The starting design is a nanobody (VHH) that sits against the helices of bacterial small ribosomal subunit protein bS20. Nothing here has been assayed: the structures and all effects on binding are a model's predictions.

Target: MAHTVSARKRIRQNERHRARNRWRKQQLREAVKAARDRIQHGSVEEAADAVRRACSVIDRVAGKGVIHKNTAARSKSRLSARLKARKTAG

Starting design: DVQLVESGGGLVQAGGSLRLSCAASGFTFSTASLYWGRQAPGKGREWVSGINAIGGSKAYASSVKGRFTISRDNAKNTLYLQMNNLKPEDTALYYCAKEVTIGGRAVDYWGQGTQVTVSS

The two are predicted to dock like this:
């Protein structure tokens, strides 16, 4: 059974926009890395700010269809847990 | 309030060069990822090039790779696009843009744009 025209169009569009999608994925990876770094080496306030920024990037990249919503939810949950552990360790 | 003001456009012959500037205000420039887009007459908007804040990663559409260079100056809150070896198909309104998340939705802020016209 063939895929719908809309689904095949969407797949071809993603292939044509490969550079932009890689760029958005890289933004996400860099933001998550920065948040992890600030959790480990920064102040609690710096860490909270970096996590907030990373979650905004994760949501934006998911909103553009570059990653699945479930992947975005897991990534945000992991960052939030790391921030909570840092705040508890004090 | 986010403001993006483009300048540096103009009329240039094919093979020529232009440098576009985008003056930004109303947000923390140094932590923002930004991009240039363009819109040719009768066509939709096309993403041209993007630059990350952290790590400085740059990306280009295949149609401009090797000819255009994106850069930023965080001290001046300014985004640049150096355009070399211009072609008539590069004729378009060029705008800089910032993507943000508002209410869980991806939203773009664009400037008014600066016109680039490349004659053959």
């Amino acid at each position: 059974m063939a895929h719908t025209v809309s689904a095949r169009k969407r797949i071809r569009q993603n292939e044509r926009h490969r550079a932009r999608n890689r760029w958005r994925k890289q933004q996400l990876r860099e933001a998550v890395k920065a948040a992890r770094d600030r959790i480990q080496h920064g102040s609690v306030e710096e860490a909270a700010d970096a996590v907030r920024r990373a979650c905004s990037v994760i949501d934006r990249v998911a909103g553009k269809g570059v990653i699945h919503k479930n992947t975005a939810a897991r990534s945000k949950s992991r960052l939030s847990a790391r921030l909570k552990a840092r705040k508890t360790a004090g | 309030d986010v403001q993006l003001v483009e300048s540096g456009g103009g009329l240039v012959q094919a093979g020529g060069s232009l440098r576009l500037s985008c003056a930004a205000s109303g947000f923390t420039f140094s932590t923002a990822s930004l991009y240039w887009g363009r819109q040719a007459p009768g066509k939709g908007r096309e993403w041209v090039s993007g630059i990350n804040a952290i790590g400085g990663s740059k990306a280009y559409a295949s149609s401009v790779k090797g000819r255009f260079t994106i850069s930023r100056d965080n001290a001046k809150n300014t985004l640049y696009l150096q355009m070399n070896n211009l072609k008539p198909e590069d004729t378009a309104l060029y705008y800089c843009a910032k993507e943000v998340t508002i209410g869980g939705r991806a939203v773009d802020y664009w400037g008014q744009g600066t016109q680039v016209t490349v004659s053959s």

Residues are numbered sequentially along each chain, not by an antibody scheme. Binder Y35, W47, N52 and A59 gather around target W23, while N52 and S57 hydrogen-bond to target E30. In CDR3, E99 forms salt bridges with target R24, R60 and K64, D108 also pairs with K64, and T101 hydrogen-bonds to target S56 and R60.

Trial 1, N52D/I54Y, is predicted to be harmful. In CDR2, N52 hydrogen-bonds to target W23 and E30, and I54 grazes E30 and A34; the variant cannot be placed reliably. An aspartate beside E30 may be repelled, but the larger tyrosine could also be responsible. The starting design remains the current lead.

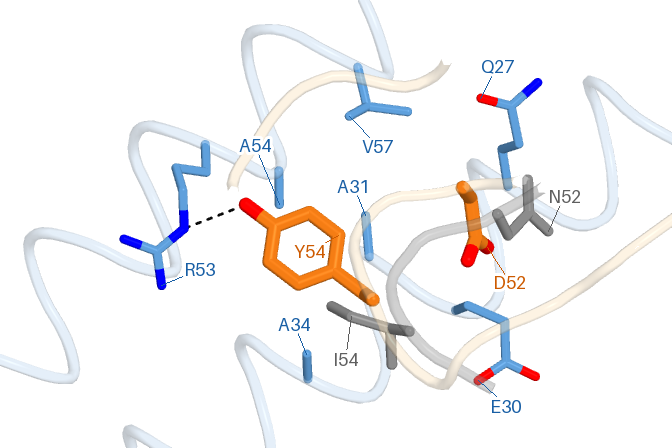
N52D/I54Y near target Q27, E30 and A34, with old side chains gray, new ones orange and target residues blue. Only one of the repeated predictions is pictured each time, with dashes for its possible hydrogen bonds; the text follows the consensus of the predictions, so the two can differ.

Trial 2, A59V, is predicted to be harmless but no help. Valine keeps alanine's contact with target W23 and also reaches A19, while binder E99 loses its salt bridge to target K64. Gains and losses may cancel, and the swap is not kept.

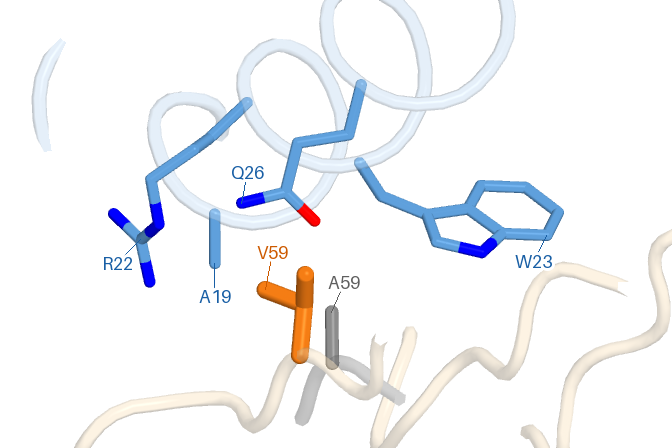
A59V beside target A19 and W23.

Trial 3, G50D/A59G, is expected to give a much weaker binder. Both original residues lie by target W23, and no dependable pose emerges once they change. A charge crowded against the indole ring and the loss of alanine's methyl group are both plausible costs.

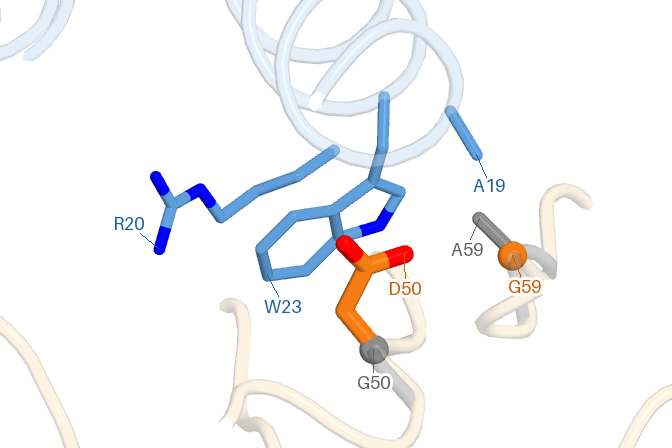
G50D/A59G laid onto the earlier pose, near target A19, R20 and W23.

In trial 4, F29D/K58I is predicted to be very helpful and becomes the current lead. In CDR1, F29 has no lasting target contact, whereas D29 forms a salt bridge with target R60. Nearby, binder T31 gains backbone hydrogen bonds to target Q27 and R60 and rests against V57. In CDR2, I58 only brushes target W23, where K58 had no steady partner. The acid seems well suited to this basic surface, though the trial cannot separate the two swaps.

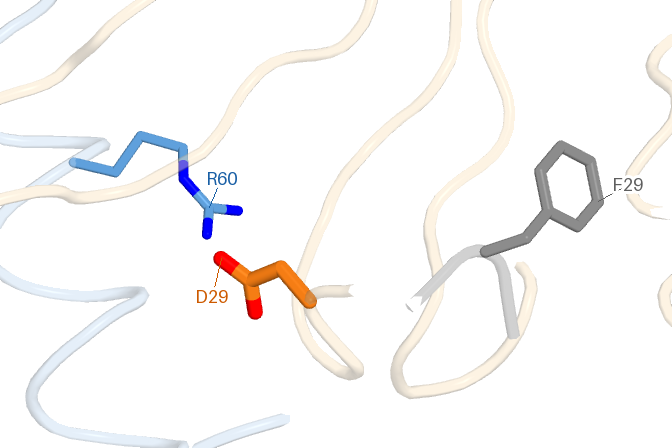
F29D and target R60, with the old binder laid onto the new pose.

Trial 5, S33A/V100Y, is predicted to be very harmful. Alanine stays against target W23 but lacks the hydroxyl, and serine's hydrogen bond to Q27 disappears. Y100 gives up the backbone hydrogen bond that V100 makes to target R60, and binder D29 loses its salt bridge there too. Either swap could be loosening CDR1.

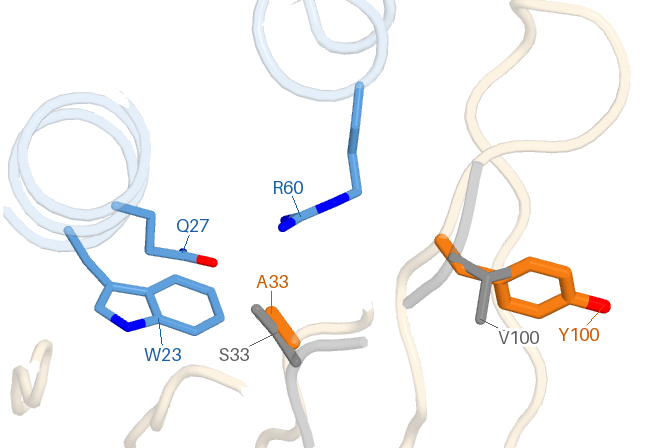
S33A/V100Y with target W23, Q27 and R60.

With G55N/T101N in trial 6, a far weaker binder is expected. N55 gains a hydrogen bond to target E30, which glycine only skims. N101 still bonds to target S56 but loses threonine's packing there and its bond to R60, and the salt bridge from binder D29 to R60 breaks. The disruption around R60 apparently outweighs the gains.

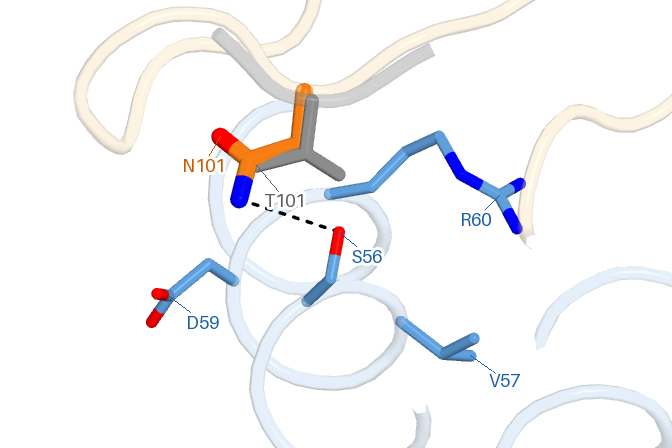
T101N beside target S56 and R60.

Trial 7, S30W/G50W, is predicted to do serious harm. In the current lead, S30 lightly touches target R53 and the G50 backbone hydrogen-bonds to target W23. The variant has no trustworthy pose, so crowding by either tryptophan is only an inference.

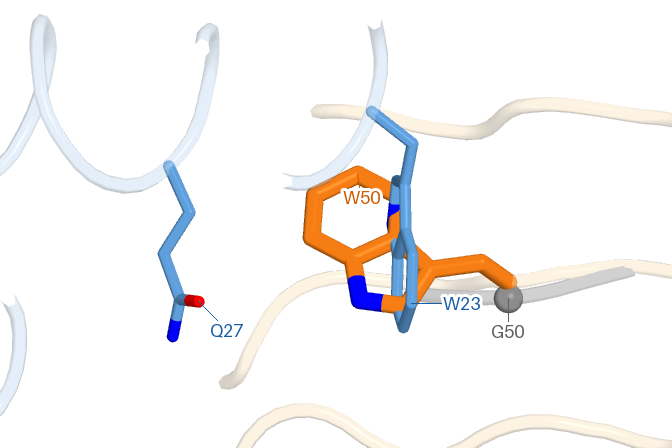
G50W laid onto the earlier pose, near target W23 and Q27.

Trial 8, G55F, leaves predicted binding about unchanged. The ring lies against target E30, adding contact that glycine hardly makes, but an acidic surface residue probably offers little hydrophobic reward. Glycine stays.

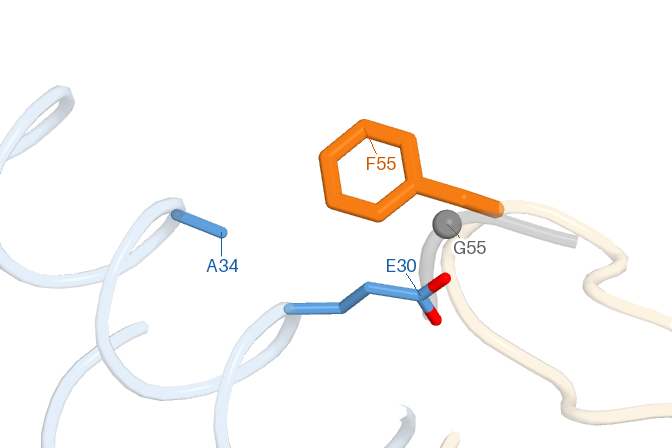
G55F near target E30 and A34.

Trial 9, I54L, is expected to yield a weaker binder. Isoleucine nestles against target E30 and A31, while leucine holds no steady contact, and binder T31 loses a hydrogen bond to target R60. The two side chains are the same size, so the position of the branch seems to matter.

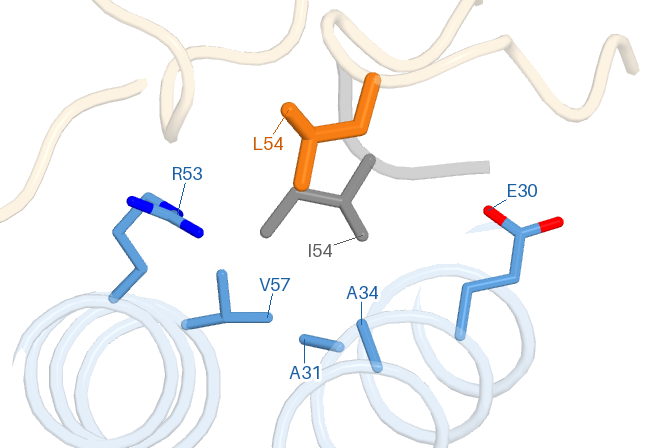
I54L among target E30, A31 and R53.

In trial 10, T31Y is predicted to be strongly harmful. Threonine fits against target R53 and V57 and hydrogen-bonds to Q27 and R60; tyrosine retains only the R53 contact. Binder D29 and T101 also lose their links to R60. The ring is probably too large for a spot between the target's helices.

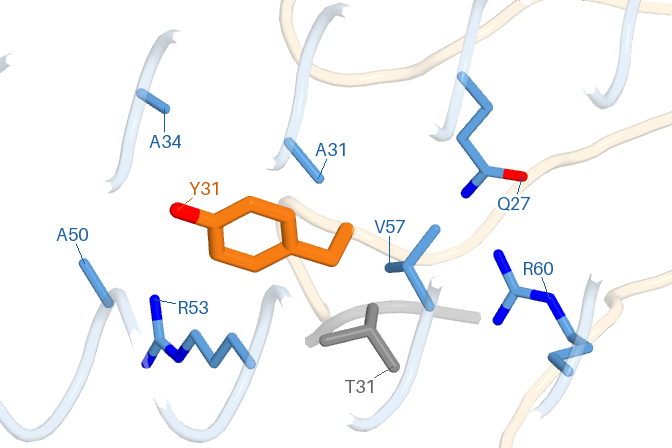
T31Y among target Q27, R53, V57 and R60.

Trial 11, S30D, is expected to produce a stronger binder and joins F29D/K58I in the current lead. Where serine merely grazes target R53, aspartate lies against it and forms salt bridges with R52 and R53. Binder T31 also gains a hydrogen bond to target S56. The arginines appear to more than repay the cost of approaching the like-charged target D49.

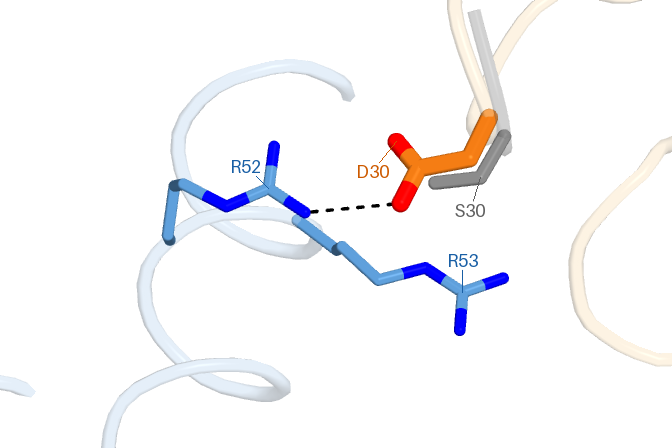
S30D beside target R52 and R53.

Trial 12, V100Y alone, is predicted to be harmful. As in trial 5, the backbone hydrogen bond to target R60 gives way to a glancing contact; binder I54 also slips off target R53. A side chain can influence a backbone bond, and β-branched valine may hold CDR3 in a suitable shape.

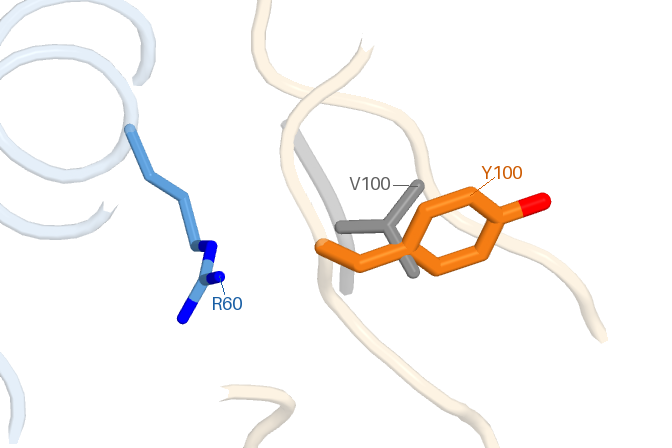
V100Y next to target R60.

For D108Y in trial 13, the prediction is a much weaker binder. The swap removes the acid that pairs with target K64, and the model finds no convincing placement. Lost charge, added bulk or both may be at work.

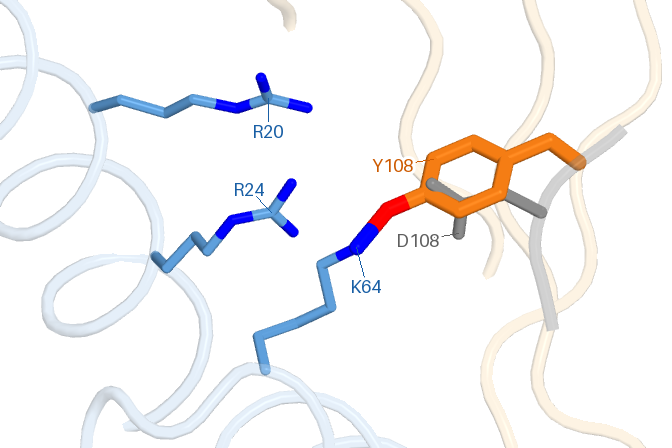
D108Y with target R20, R24 and K64.

Trial 14, V100L/D108G, is predicted to be harmful. Leucine, like tyrosine, loses the backbone bond to target R60, consistent with a need for valine's shape. Glycine cannot pair with target K64, and binder D29 loses its salt bridge to R60. The setback is smaller than with D108Y, suggesting that tyrosine costs more there than the charge alone.

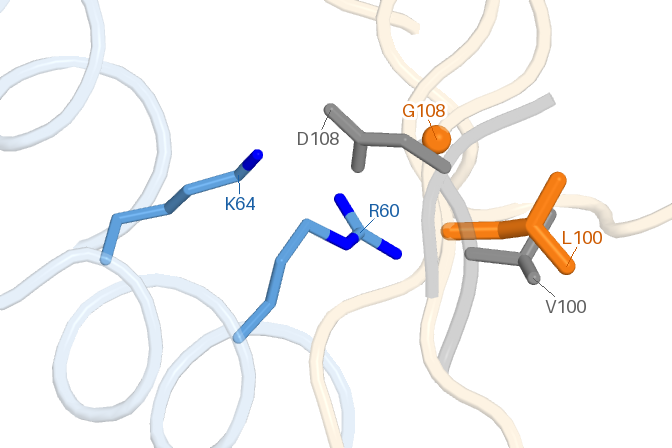
V100L/D108G with target R60 and K64.

Trial 15, D29Q, is expected to weaken binding greatly. Neutral glutamine loses the salt bridge to target R60 and finds no other steady partner, while binder T31 and V100 lose hydrogen bonds to the same arginine. D29 may hold R60 in place for its neighbours, which supports a role for it in the gain of trial 4.

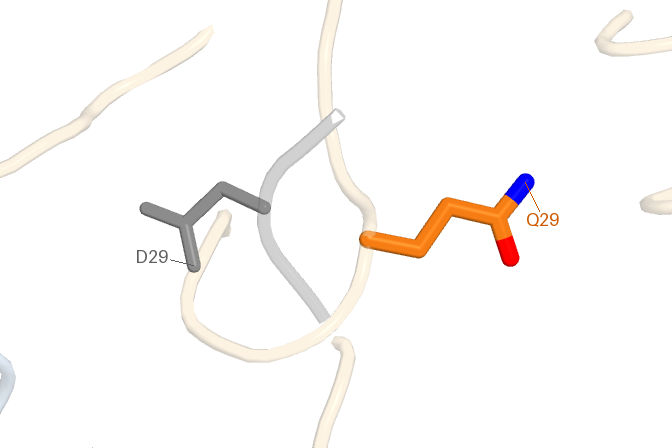
D29Q, with the old binder laid onto the new pose and no target residue near enough to draw.

In trial 16, T31Y/G50V is predicted to be very harmful. T31 bonds to target S56 and R60, and G50 to target W23; with both replaced, the pose is uncertain. T31Y is already costly alone, so this says little about valine.

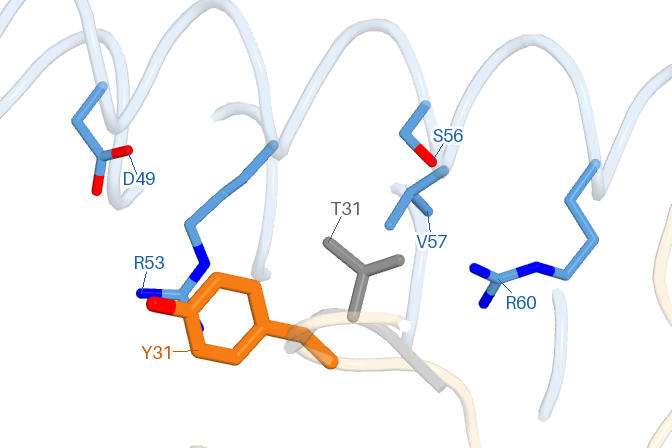
T31Y laid onto the earlier pose, near target R53, S56, V57 and R60.

Trial 17, G50L/I51V, is expected to give a far weaker binder. No reliable pose is available to explain it. In the current lead, I51 only brushes target W23 while G50 bonds to it, so leucine's bulk is the likelier cause, though it is not isolated.

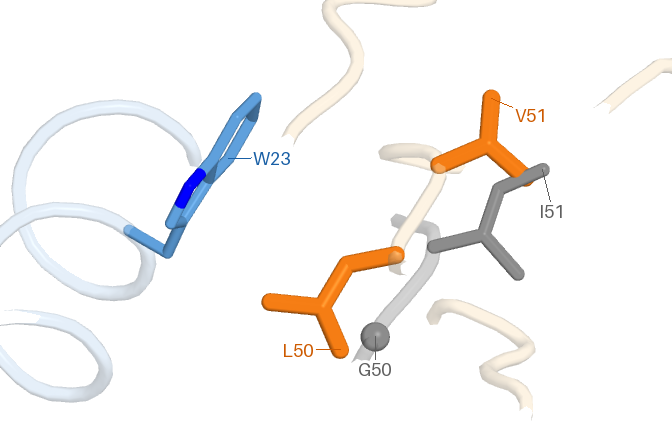
G50L/I51V beside target W23.

The best design overall is the one from trial 11, carrying F29D/S30D/K58I. Its interface is modelled with confidence, and it is expected to be a much stronger binder than the start.

Final design: DVQLVESGGGLVQAGGSLRLSCAASGFTDDTASLYWGRQAPGKGREWVSGINAIGGSIAYASSVKGRFTISRDNAKNTLYLQMNNLKPEDTALYYCAKEVTIGGRAVDYWGQGTQVTVSS

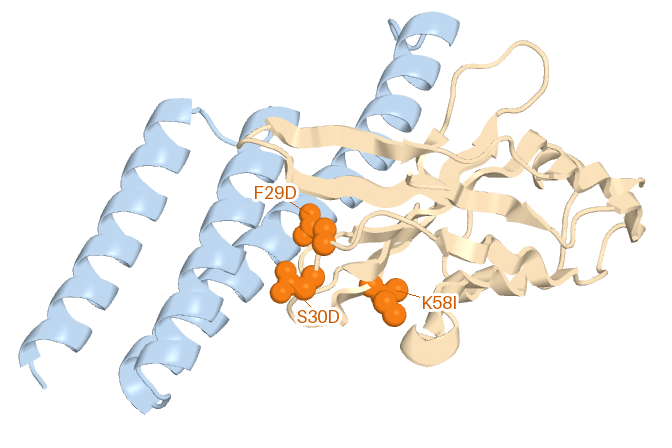
The whole final complex, with the target pale blue, the binder pale orange and side chains that differ from the start as orange spheres.

Against this target, the predictions favor acids facing its basic residues: binder D29 at target R60, D30 at R52 and R53, E99 at R24 and K64, and D108 at K64. Around target S56 and R60 they favor the binder's compact, β-branched T31, V100 and T101, which supply side-chain and backbone hydrogen bonds. Target W23 is the other anchor, surrounded by the binder's aromatic Y35 and W47, polar S33 and N52, and small G50 and A59. At binder position 54, isoleucine is preferred to leucine.

Valine at binder position 59 and phenylalanine at 55 are tolerated without predicted gain. The predictions disfavor removing the charge at 29 and placing tyrosine at 31, 100 or 108. They also lean toward keeping G50, since every variant replacing it fares much worse, although each carries a second swap.